# Side-chain recognition between a minibinder and Mycobacterial persistence regulator A

The target was Mycobacterial persistence regulator A from Nereida, in a sequence that may represent a single domain of the protein.

Target sequence: MIGDKSMQKLLDEPSVIHEPTANTVTKKVLIVEDDPATQFMMAEFMDALGYSYELAEDGDICLDLLANESHRFALILMDIHMPKFSGIEASARIRDMQEDPPRNLPIYLMSADQNYHSPRAAHDLGLTGALPKPVHMGELDSLLGSYL

Starting design, an 89-residue minibinder: SLKFKFTKEAAERLLAFFRNHPKYADYSEEQRKEVEENLELFAKFSEKNPDLSEESIIEVVRDISNGLPPSQMPDYLEEVLKKDKRRRQ

Computed backbone of the complex, before any changes:
Amino acid sequence: MIGDKSMQKLLDEPSVIHEPTANTVTKKVLIVEDDPATQFMMAEFMDALGYSYELAEDGDICLDLLANESHRFALILMDIHMPKFSGIEASARIRDMQEDPPRNLPIYLMSADQNYHSPRAAHDLGLTGALPKPVHMGELDSLLGSYL
Amino acid sequence: SLKFKFTKEAAERLLAFFRNHPKYADYSEEQRKEVEENLELFAKFSEKNPDLSEESIIEVVRDISNGLPPSQMPDYLEEVLKKDKRRRQ
């Protein structure tokens, strides 16, 4: 599991149950991507840049994580083309959730399809922006630096 | 701008990543050996070509993971390098 760089858990203090500290200190990027090569490269970029992340290989896993642990995440990088249902459908379901987070978490669409590369295309879907594939480490750093 | 480099250490991490990945668990012994051999060849190639773009790196990693006979690897990498150099002009 490459998604957690820190061996220091915020849960080193398990007897203290207060406000979720993940909302203020170490929030993760949720990366929703089914292609192993892209998963690896994103993990390598995140590790090199020092950002915490978790990989979800499809929309069902993404929705389960957000339903149960949404406070751990600062934003979502969402691949459009995935098995079972698209990242657009997954994003729409997130926007329909009762709780916020995750309803209004930033969502950036990842796609090689030029039709989804403009910020306007993402905004028309009720989403935050786009991160064209292939993802470059410098662009990723610039995007994440504004949230983390 | 920051640029990722595919080192021997990255190849070792990628091998570990694939071994724990559901798609790689279904690979035959021969397929696993081919991936391992190709990753070593690519790491050596990448050391000789430090300006290789991230786009080219992910393309090679993907093609290796999808199945690429090691016998084709030298010609394949030369074509990747030609394409990469045209992109950088």
């Amino acid at each position: 599991m490459i998604g957690d760089k820190s061996m220091q858990k915020l849960l080193d203090e398990p007897s203290v149950i207060h406000e979720p500290t993940a909302n203020t200190v170490t929030k993760k990027v949720l990366i929703v991507e089914d292609d192993p090569a892209t998963q690896f490269m994103m993990a390598e970029f995140m590790d090199a840049l020092g950002y915490s992340y978790e990989l979800a290989e499809d929309g069902d896993i993404c929705l389960d994580l957000l339903a149960n642990e949404s406070h751990r995440f600062a934003l979502i990088l969402m691949d459009i083309h995935m098995p079972k249902f698209s990242g657009i459908e997954a994003s729409a379901r997130i926007r329909d959730m009762q709780e916020d987070p995750p309803r209004n978490l930033p969502i950036y669409l990842m796609s090689a399809d030029q039709n989804y590369h403009s910020p306007r295309a993402a905004h028309d879907l009720g989403l935050t922006g786009a991160l064209p594939k292939p993802v470059h480490m410098g662009e990723l750093d610039s995007l994440l630096g504004s949230y983390l | 701008s920051l640029k990722f480099k595919f080192t021997k250490e990255a190849a070792e991490r990628l091998l570990a990543f694939f071994r724990n990945h559901p798609k790689y668990a279904d690979y035959s012994e021969e397929q696993r050996k081919e991936v391992e051999e190709n990753l070593e060849l690519f790491a050596k190639f990448s050391e000789k070509n430090p300006d290789l773009s991230e786009e080219s790196i992910i393309e090679v990693v993907r093609d290796i993971s999808n199945g690429l006979p090691p016998s084709q690897m030298p010609d394949y990498l030369e074509e990747v390098l030609k394409k990469d150099k045209r992109r950088r002009q």

The site spanned two segments of the target. In one, a loop carrying D34 and D35 led into a helix that presented nonpolar P36, A37, F40, M41 and F45 alongside polar T38, Q39 and E44. In the other, a loop from P134 to H136 led into a helix bearing M137, G138 and D141. The binder faced this surface with its first and third helices and nearby loops.

All structures and binding effects described here were computed rather than measured, and would need to be confirmed by experiment.

## F4Y

Once F4Y was made in the starting design, the predicted interaction with the target was strengthened. F4, in the binder's N-terminal loop, had rested against target M41, E44, F45 and M137. Tyrosine kept these contacts and added a hydrogen bond to E44. The likely advantage was that its hydroxyl could reach a carboxylate at the edge of the nonpolar patch while its ring stayed in place. The mutation was carried forward.

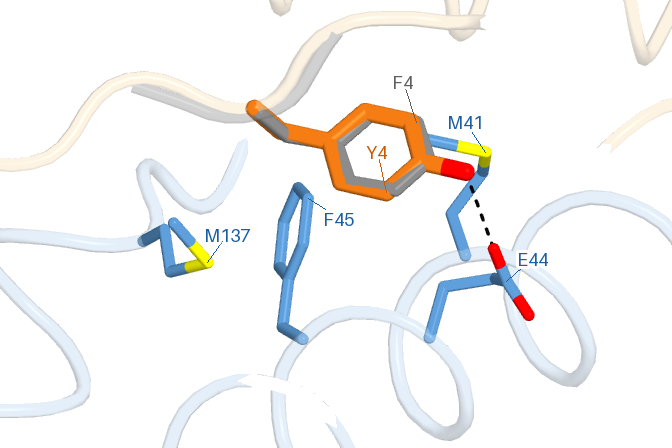
F4Y beside target M41, E44, F45 and M137, with the old side chain in gray, the new one in orange and target residues in blue. Throughout, dashed lines are the polar contacts of just the one model drawn; the description keeps to bonds found in a majority of the models.

## R13L

Against the target, the R13L variant was predicted to perform worse than the best design so far. R13, in the binder's first helix, had touched target F40 and formed a salt bridge with E44. Leucine preserved the F40 contact but had no charge to offer the glutamate, which probably explained the decline. Arginine was retained.

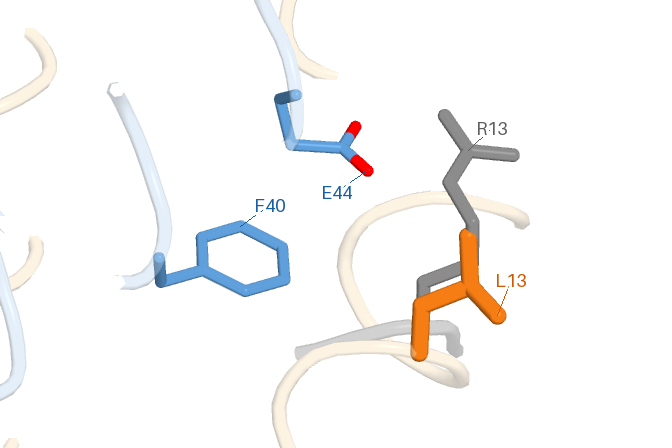
R13L shown with target F40 and E44.

## E55D

When E55D was introduced into the best design so far, predicted binding held steady. In the binder's third helix, E55 had lain against target P134, whereas the shorter aspartate touched and hydrogen-bonded to target H136. Elsewhere, binder F17 gained contact with target Q39, binder E54 lost its hydrogen bond to H136, and binder R62 lost both its salt bridge to target D35 and its contact with A37. These gains and losses may have cancelled, and the mutation was not kept.

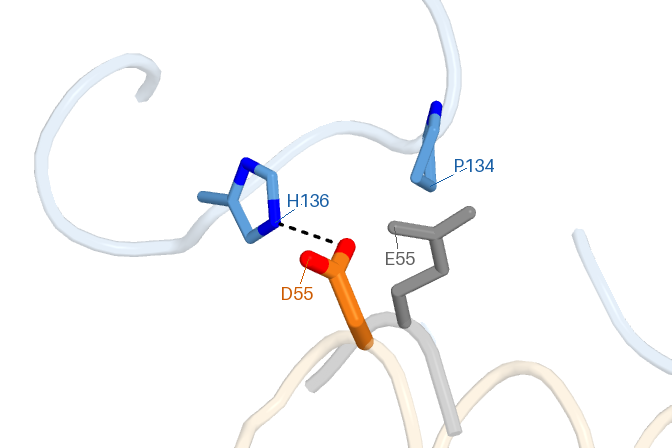
E55D next to target P134 and H136.

## E55V

The E55V variant matched the best design so far in predicted affinity. Valine maintained the contact with target P134 and also reached H136, while binder E54 lost its packing and hydrogen bond with that histidine. Since a small nonpolar residue served equally well, the charge at position 55 appeared to contribute little. Glutamate stayed.

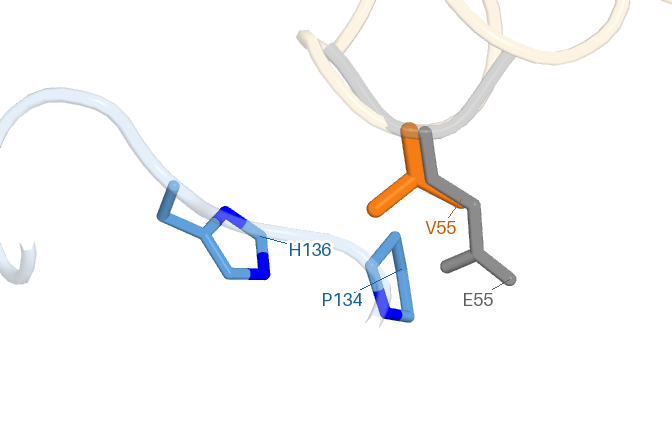
E55V next to target P134 and H136.

## Y4L

Once Y4L was made, the modelled interaction was undermined. Leucine in this binder loop still met target M41, E44 and F45, but it neither reached M137 nor hydrogen-bonded to E44. A new contact between binder F17 and target Q39 did not make up the difference. Hydrophobicity alone seemed insufficient at a position where tyrosine also supplied length, a flat face and a polar tip. Y4 was retained.

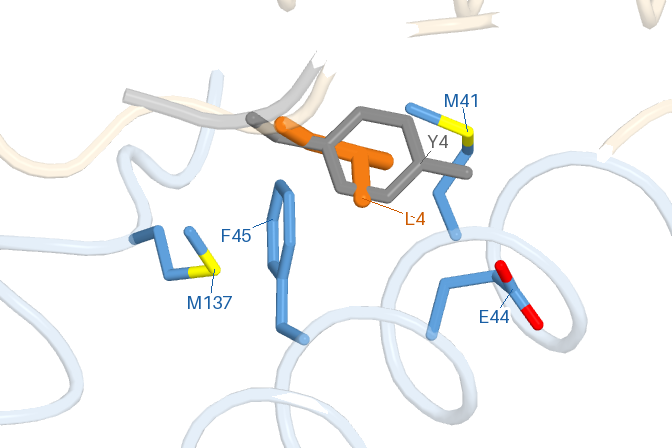
Y4L among target M41, E44, F45 and M137.

## E54D

The E54D variant performed on par with the best design so far in the predictions. E54, in the binder's third helix, had contacted target H136 and M137, hydrogen-bonding to the histidine and to the methionine backbone. Aspartate gave up H136 and leaned on target F45, yet preserved the backbone bond. Backbone amides at the start of a helix often lack partners, and either carboxylate could apparently satisfy this one. The mutation was not adopted.

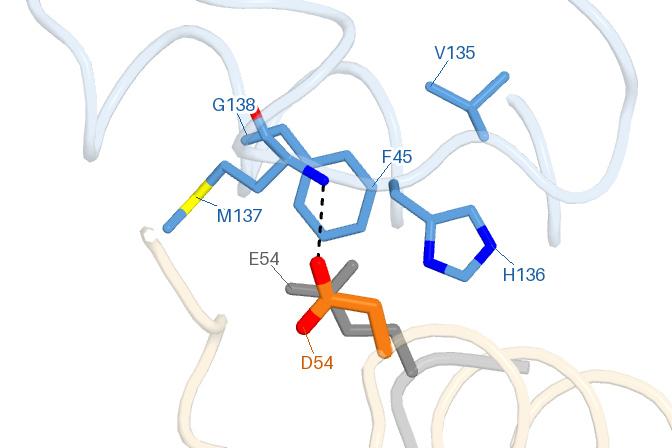
E54D with target F45, V135, H136, M137 and G138.

## H21M

With H21M introduced into the best design so far, computed binding stayed about the same. H21, in the loop after the binder's first helix, had touched target P36 and hydrogen-bonded to Q39. Methionine kept only the proline contact, and binder K23 also lost its hold on target D34 and P36. Polar contacts here may have been worth little because water could replace them. Histidine remained.

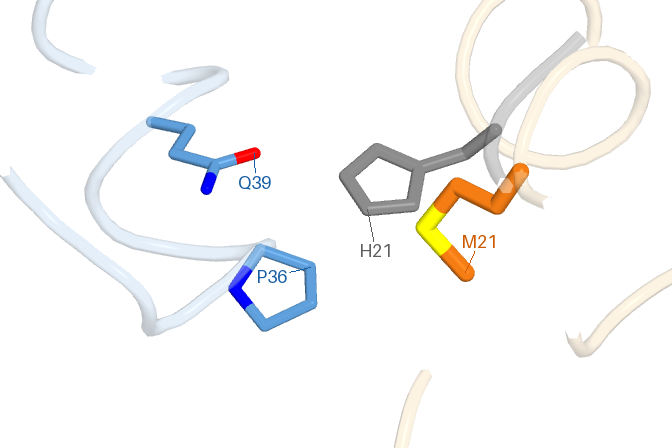
H21M beside target P36 and Q39.

## I58L

The I58L variant brought a gain in predicted affinity. In the best design so far, I58 of the binder's third helix had contacted only target M41, while leucine engaged both A37 and M41. Leucine branches farther from the backbone and generally suits helices better, so it may have fitted this nonpolar surface more comfortably. The added contact was an incomplete explanation, since isoleucine had also reached A37 in the starting design. I58L was carried forward with F4Y.

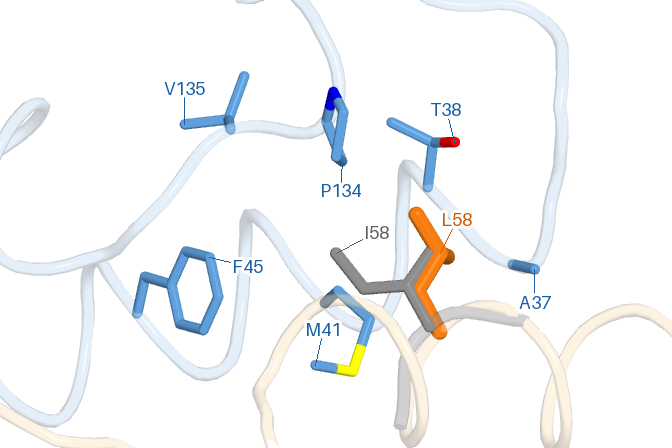
I58L with target A37, T38, M41, F45, P134 and V135.

## V61W

Once V61W was made, the predicted interaction was preserved at the level of the best design so far. Both residues touched target A37 from the binder's third helix. The much larger indole found no additional partner, and binder L58 lost its contact with target M41. The extra bulk was thus accommodated without evident benefit, and valine was kept.

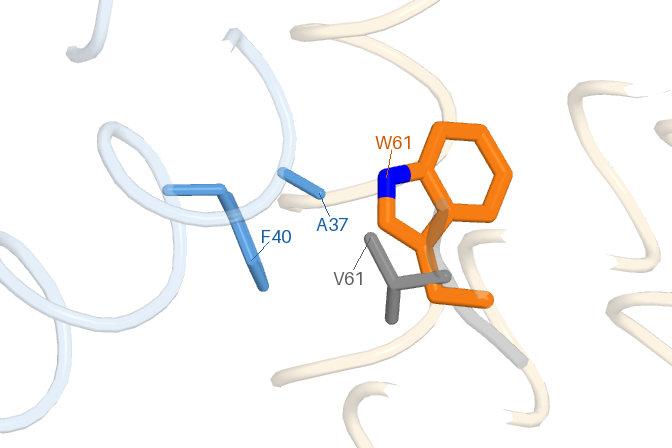
V61W near target A37 and F40.

## K23G

Against the target, the K23G variant was computed to do about as well as the best design so far. From a binder loop, K23 had formed a salt bridge with target D34, hydrogen-bonded to its backbone and rested on P36. Glycine made no lasting contact, and binder Y24 also parted from P36. The cost of desolvating and ordering a flexible lysine may have offset what its contacts provided. The mutation was not taken up.

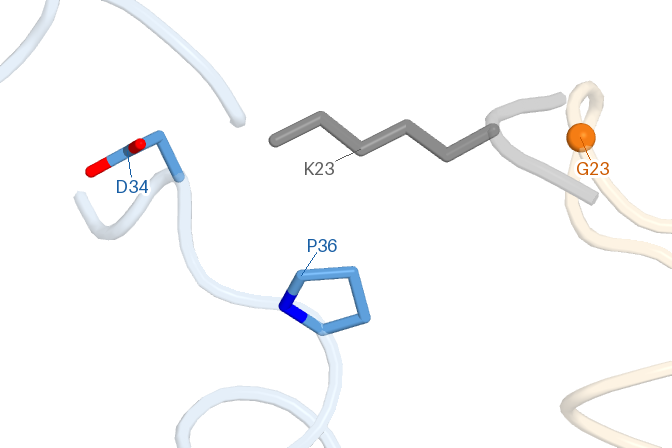
K23G beside target D34 and P36.

## Y4R

When Y4R was introduced into the best design so far, predicted binding declined sharply. Arginine in the binder's N-terminal loop formed a salt bridge with target E44 and touched F45, A48 and M137, but it lost the packing that tyrosine had made against M41 and E44. The ion pair probably could not repay the removal of an aromatic ring and the placement of a charge among nonpolar side chains. Tyrosine stayed.

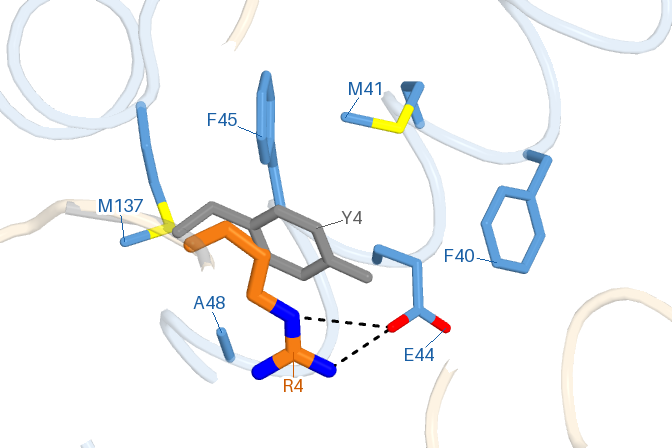
Y4R among target F40, M41, E44, F45, A48 and M137.

## E55D revisited

E55D, now made in the design carrying L58, again gave parity in predicted affinity. This time the aspartate in the third helix kept the contact with target P134 while adding packing and a hydrogen bond to H136. Binder E54 once more lost its own bond to that histidine, suggesting that the neighboring acids had merely exchanged roles. E55 was retained.

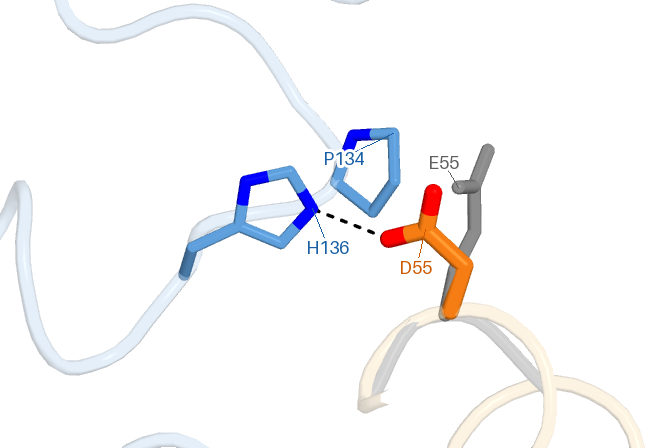
E55D shown with target P134 and H136.

## E54H

Once E54H was made, the computed interaction weakened. Histidine in the binder's third helix still lay against target F45 and M137, but it lost all contact with H136 and the hydrogen bond to the M137 backbone. Binder Y4 also drew away from M137. Because aspartate had earlier surrendered H136 without penalty, the missing backbone bond was a likelier cause, perhaps together with the lost charge or the disturbance of Y4. Glutamate was kept.

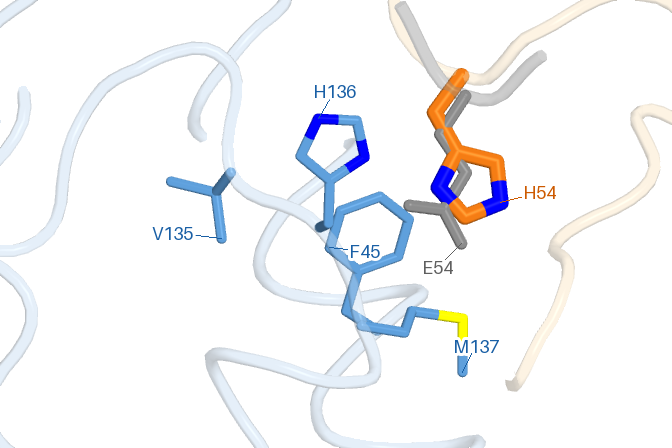
E54H with target F45, V135, H136 and M137.

## D51R

The D51R variant performed, by prediction, on a level with the best design so far. Position 51 lay in the loop before the binder's third helix, and neither residue made persistent contact with the target. Even a charge reversal was presumably too remote to matter, and the mutation was set aside.

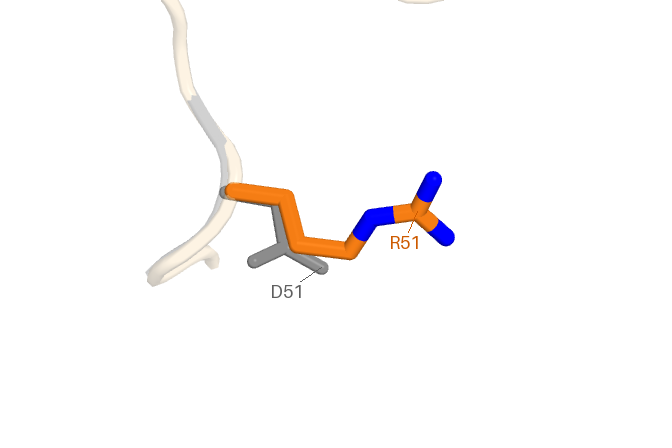
D51R, with no target residue near enough to be drawn.

## Y24G

When Y24G was introduced into the best design so far, modelled binding held steady. This binder loop tyrosine had lain against target P36, and glycine left no stable contact in its place. As with K23G, removing a side chain from this loop cost little, possibly because other binder residues also covered the proline. Y24 remained.

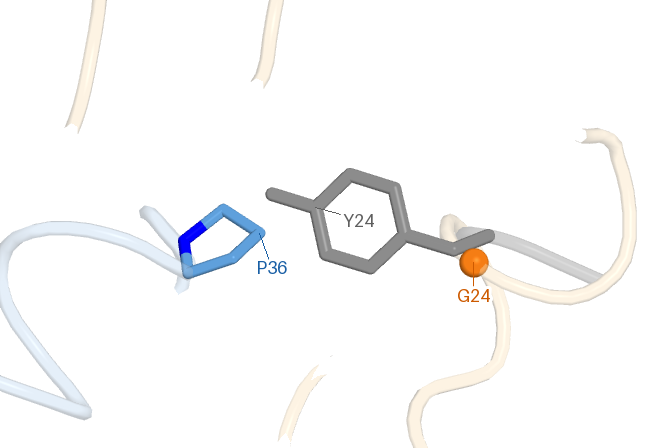
Y24G beside target P36.

## L2E

The L2E variant left predicted affinity essentially unchanged. Near the binder's N-terminus, L2 had only grazed target L49, M137, G138 and D141, and glutamate brushed M137 alone. Such a loosely engaged loop position probably had little packing to lose and could leave a charge in solvent. Leucine was retained.

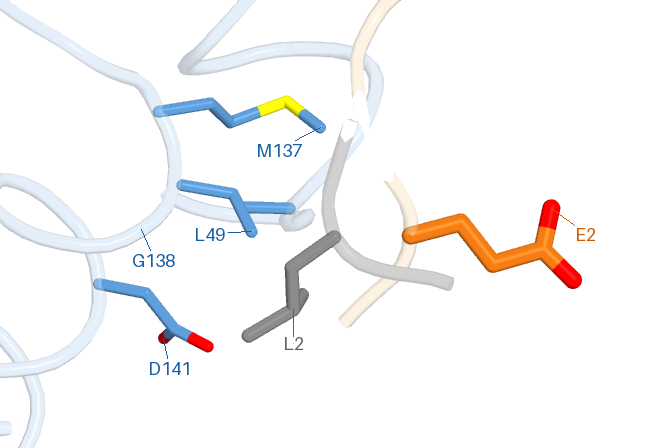
L2E near target L49, M137, G138 and D141.

## L14A

Once L14A was made, the predicted interaction grew stronger. Alanine in the binder's first helix touched target F40, as leucine had, and the differences appeared around it. Binder F6 now met F40, and binder F18 settled against target P36 and A37, although binder V61 lost its contact with A37. The smaller side chain may have made room for these aromatic residues to approach the target helix. L14A was carried forward with F4Y and I58L.

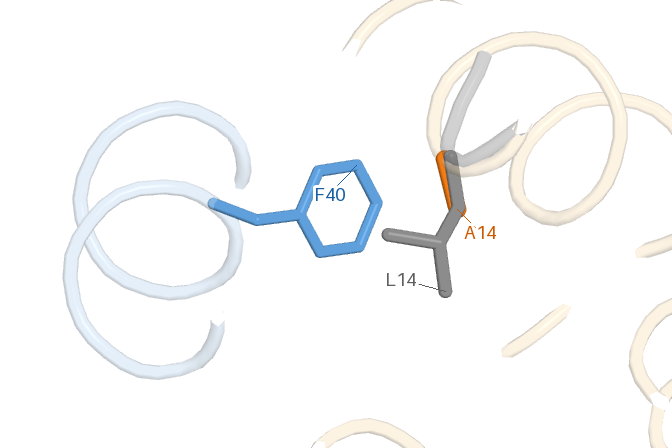
L14A beside target F40.

## L2M

Against the target, the L2M variant was expected to perform much like the best design so far. In that design, L2 in the binder's N-terminal loop lay against target L49, M137 and D141, whereas methionine only skimmed A48 and M137. The looser contact carried no clear cost, again suggesting a minor role for this position. The mutation was not kept.

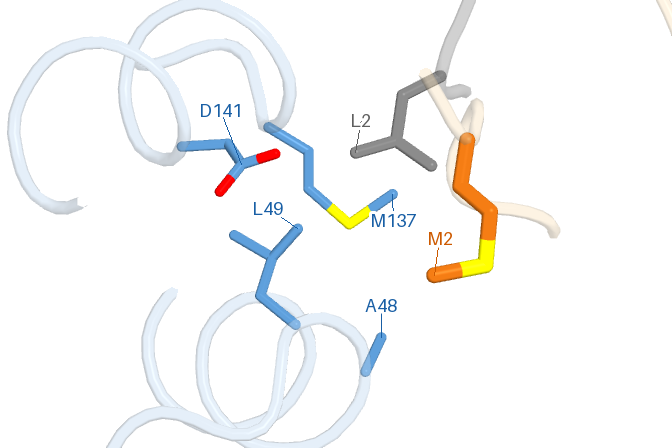
L2M near target A48, L49, M137 and D141.

## N38S

When N38S was introduced into the best design so far, predicted binding was maintained. Neither asparagine nor serine at this position in the binder's second helix had a consistent partner on the target, so the exchange of small polar residues probably left the interface undisturbed. Asparagine stayed.

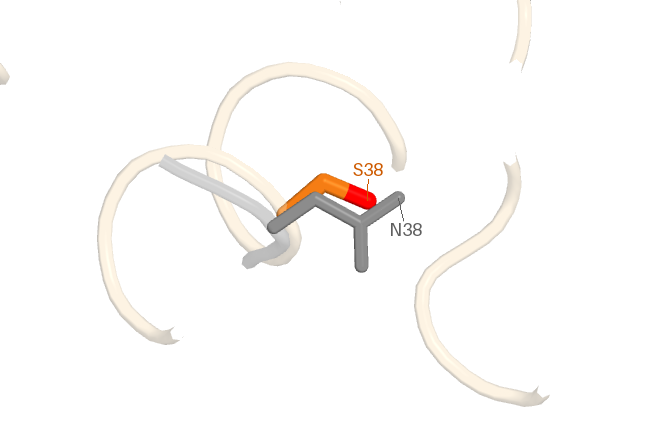
N38S, with no target residue close enough to appear.

## The resulting design

The best design overall combined F4Y, L14A and I58L. It was predicted to bind far better than the starting design, and its interface was modelled with confidence.

Final sequence: SLKYKFTKEAAERALAFFRNHPKYADYSEEQRKEVEENLELFAKFSEKNPDLSEESILEVVRDISNGLPPSQMPDYLEEVLKKDKRRRQ

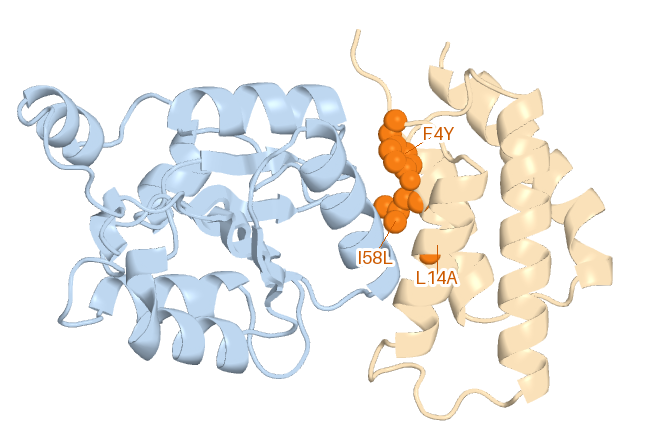
The whole final complex, with the target in pale blue, the binder in pale orange and the side chains changed by F4Y, L14A and I58L as orange spheres.

## What the target wanted from a binder

The predictions favored well-fitted nonpolar contact along the target helix from P36 to F45, supported by selected polar bonds. Binder position 4 did best with tyrosine, whose ring met target M41, F45 and M137 while its hydroxyl bonded to E44. Position 13 favored arginine, paired with the same glutamate, and position 54 favored an acidic residue of either length that could bond to the backbone of target M137.

Fit appeared to matter more than bulk. Leucine was preferred to isoleucine at binder position 58, against target A37 and M41. Alanine was preferred to leucine at position 14, opposite target F40, probably because it let binder F6 and F18 join the interface. Binder positions 2, 21, 23, 24, 55 and 61 tolerated the individual mutations tried despite contacting the target, as did the more distant positions 38 and 51.

The predictions argued against replacing the ring at binder position 4 with leucine or, above all, arginine. They also disfavored trading the salt bridge at position 13 for a purely nonpolar contact, and exchanging the carboxylate at position 54 for histidine.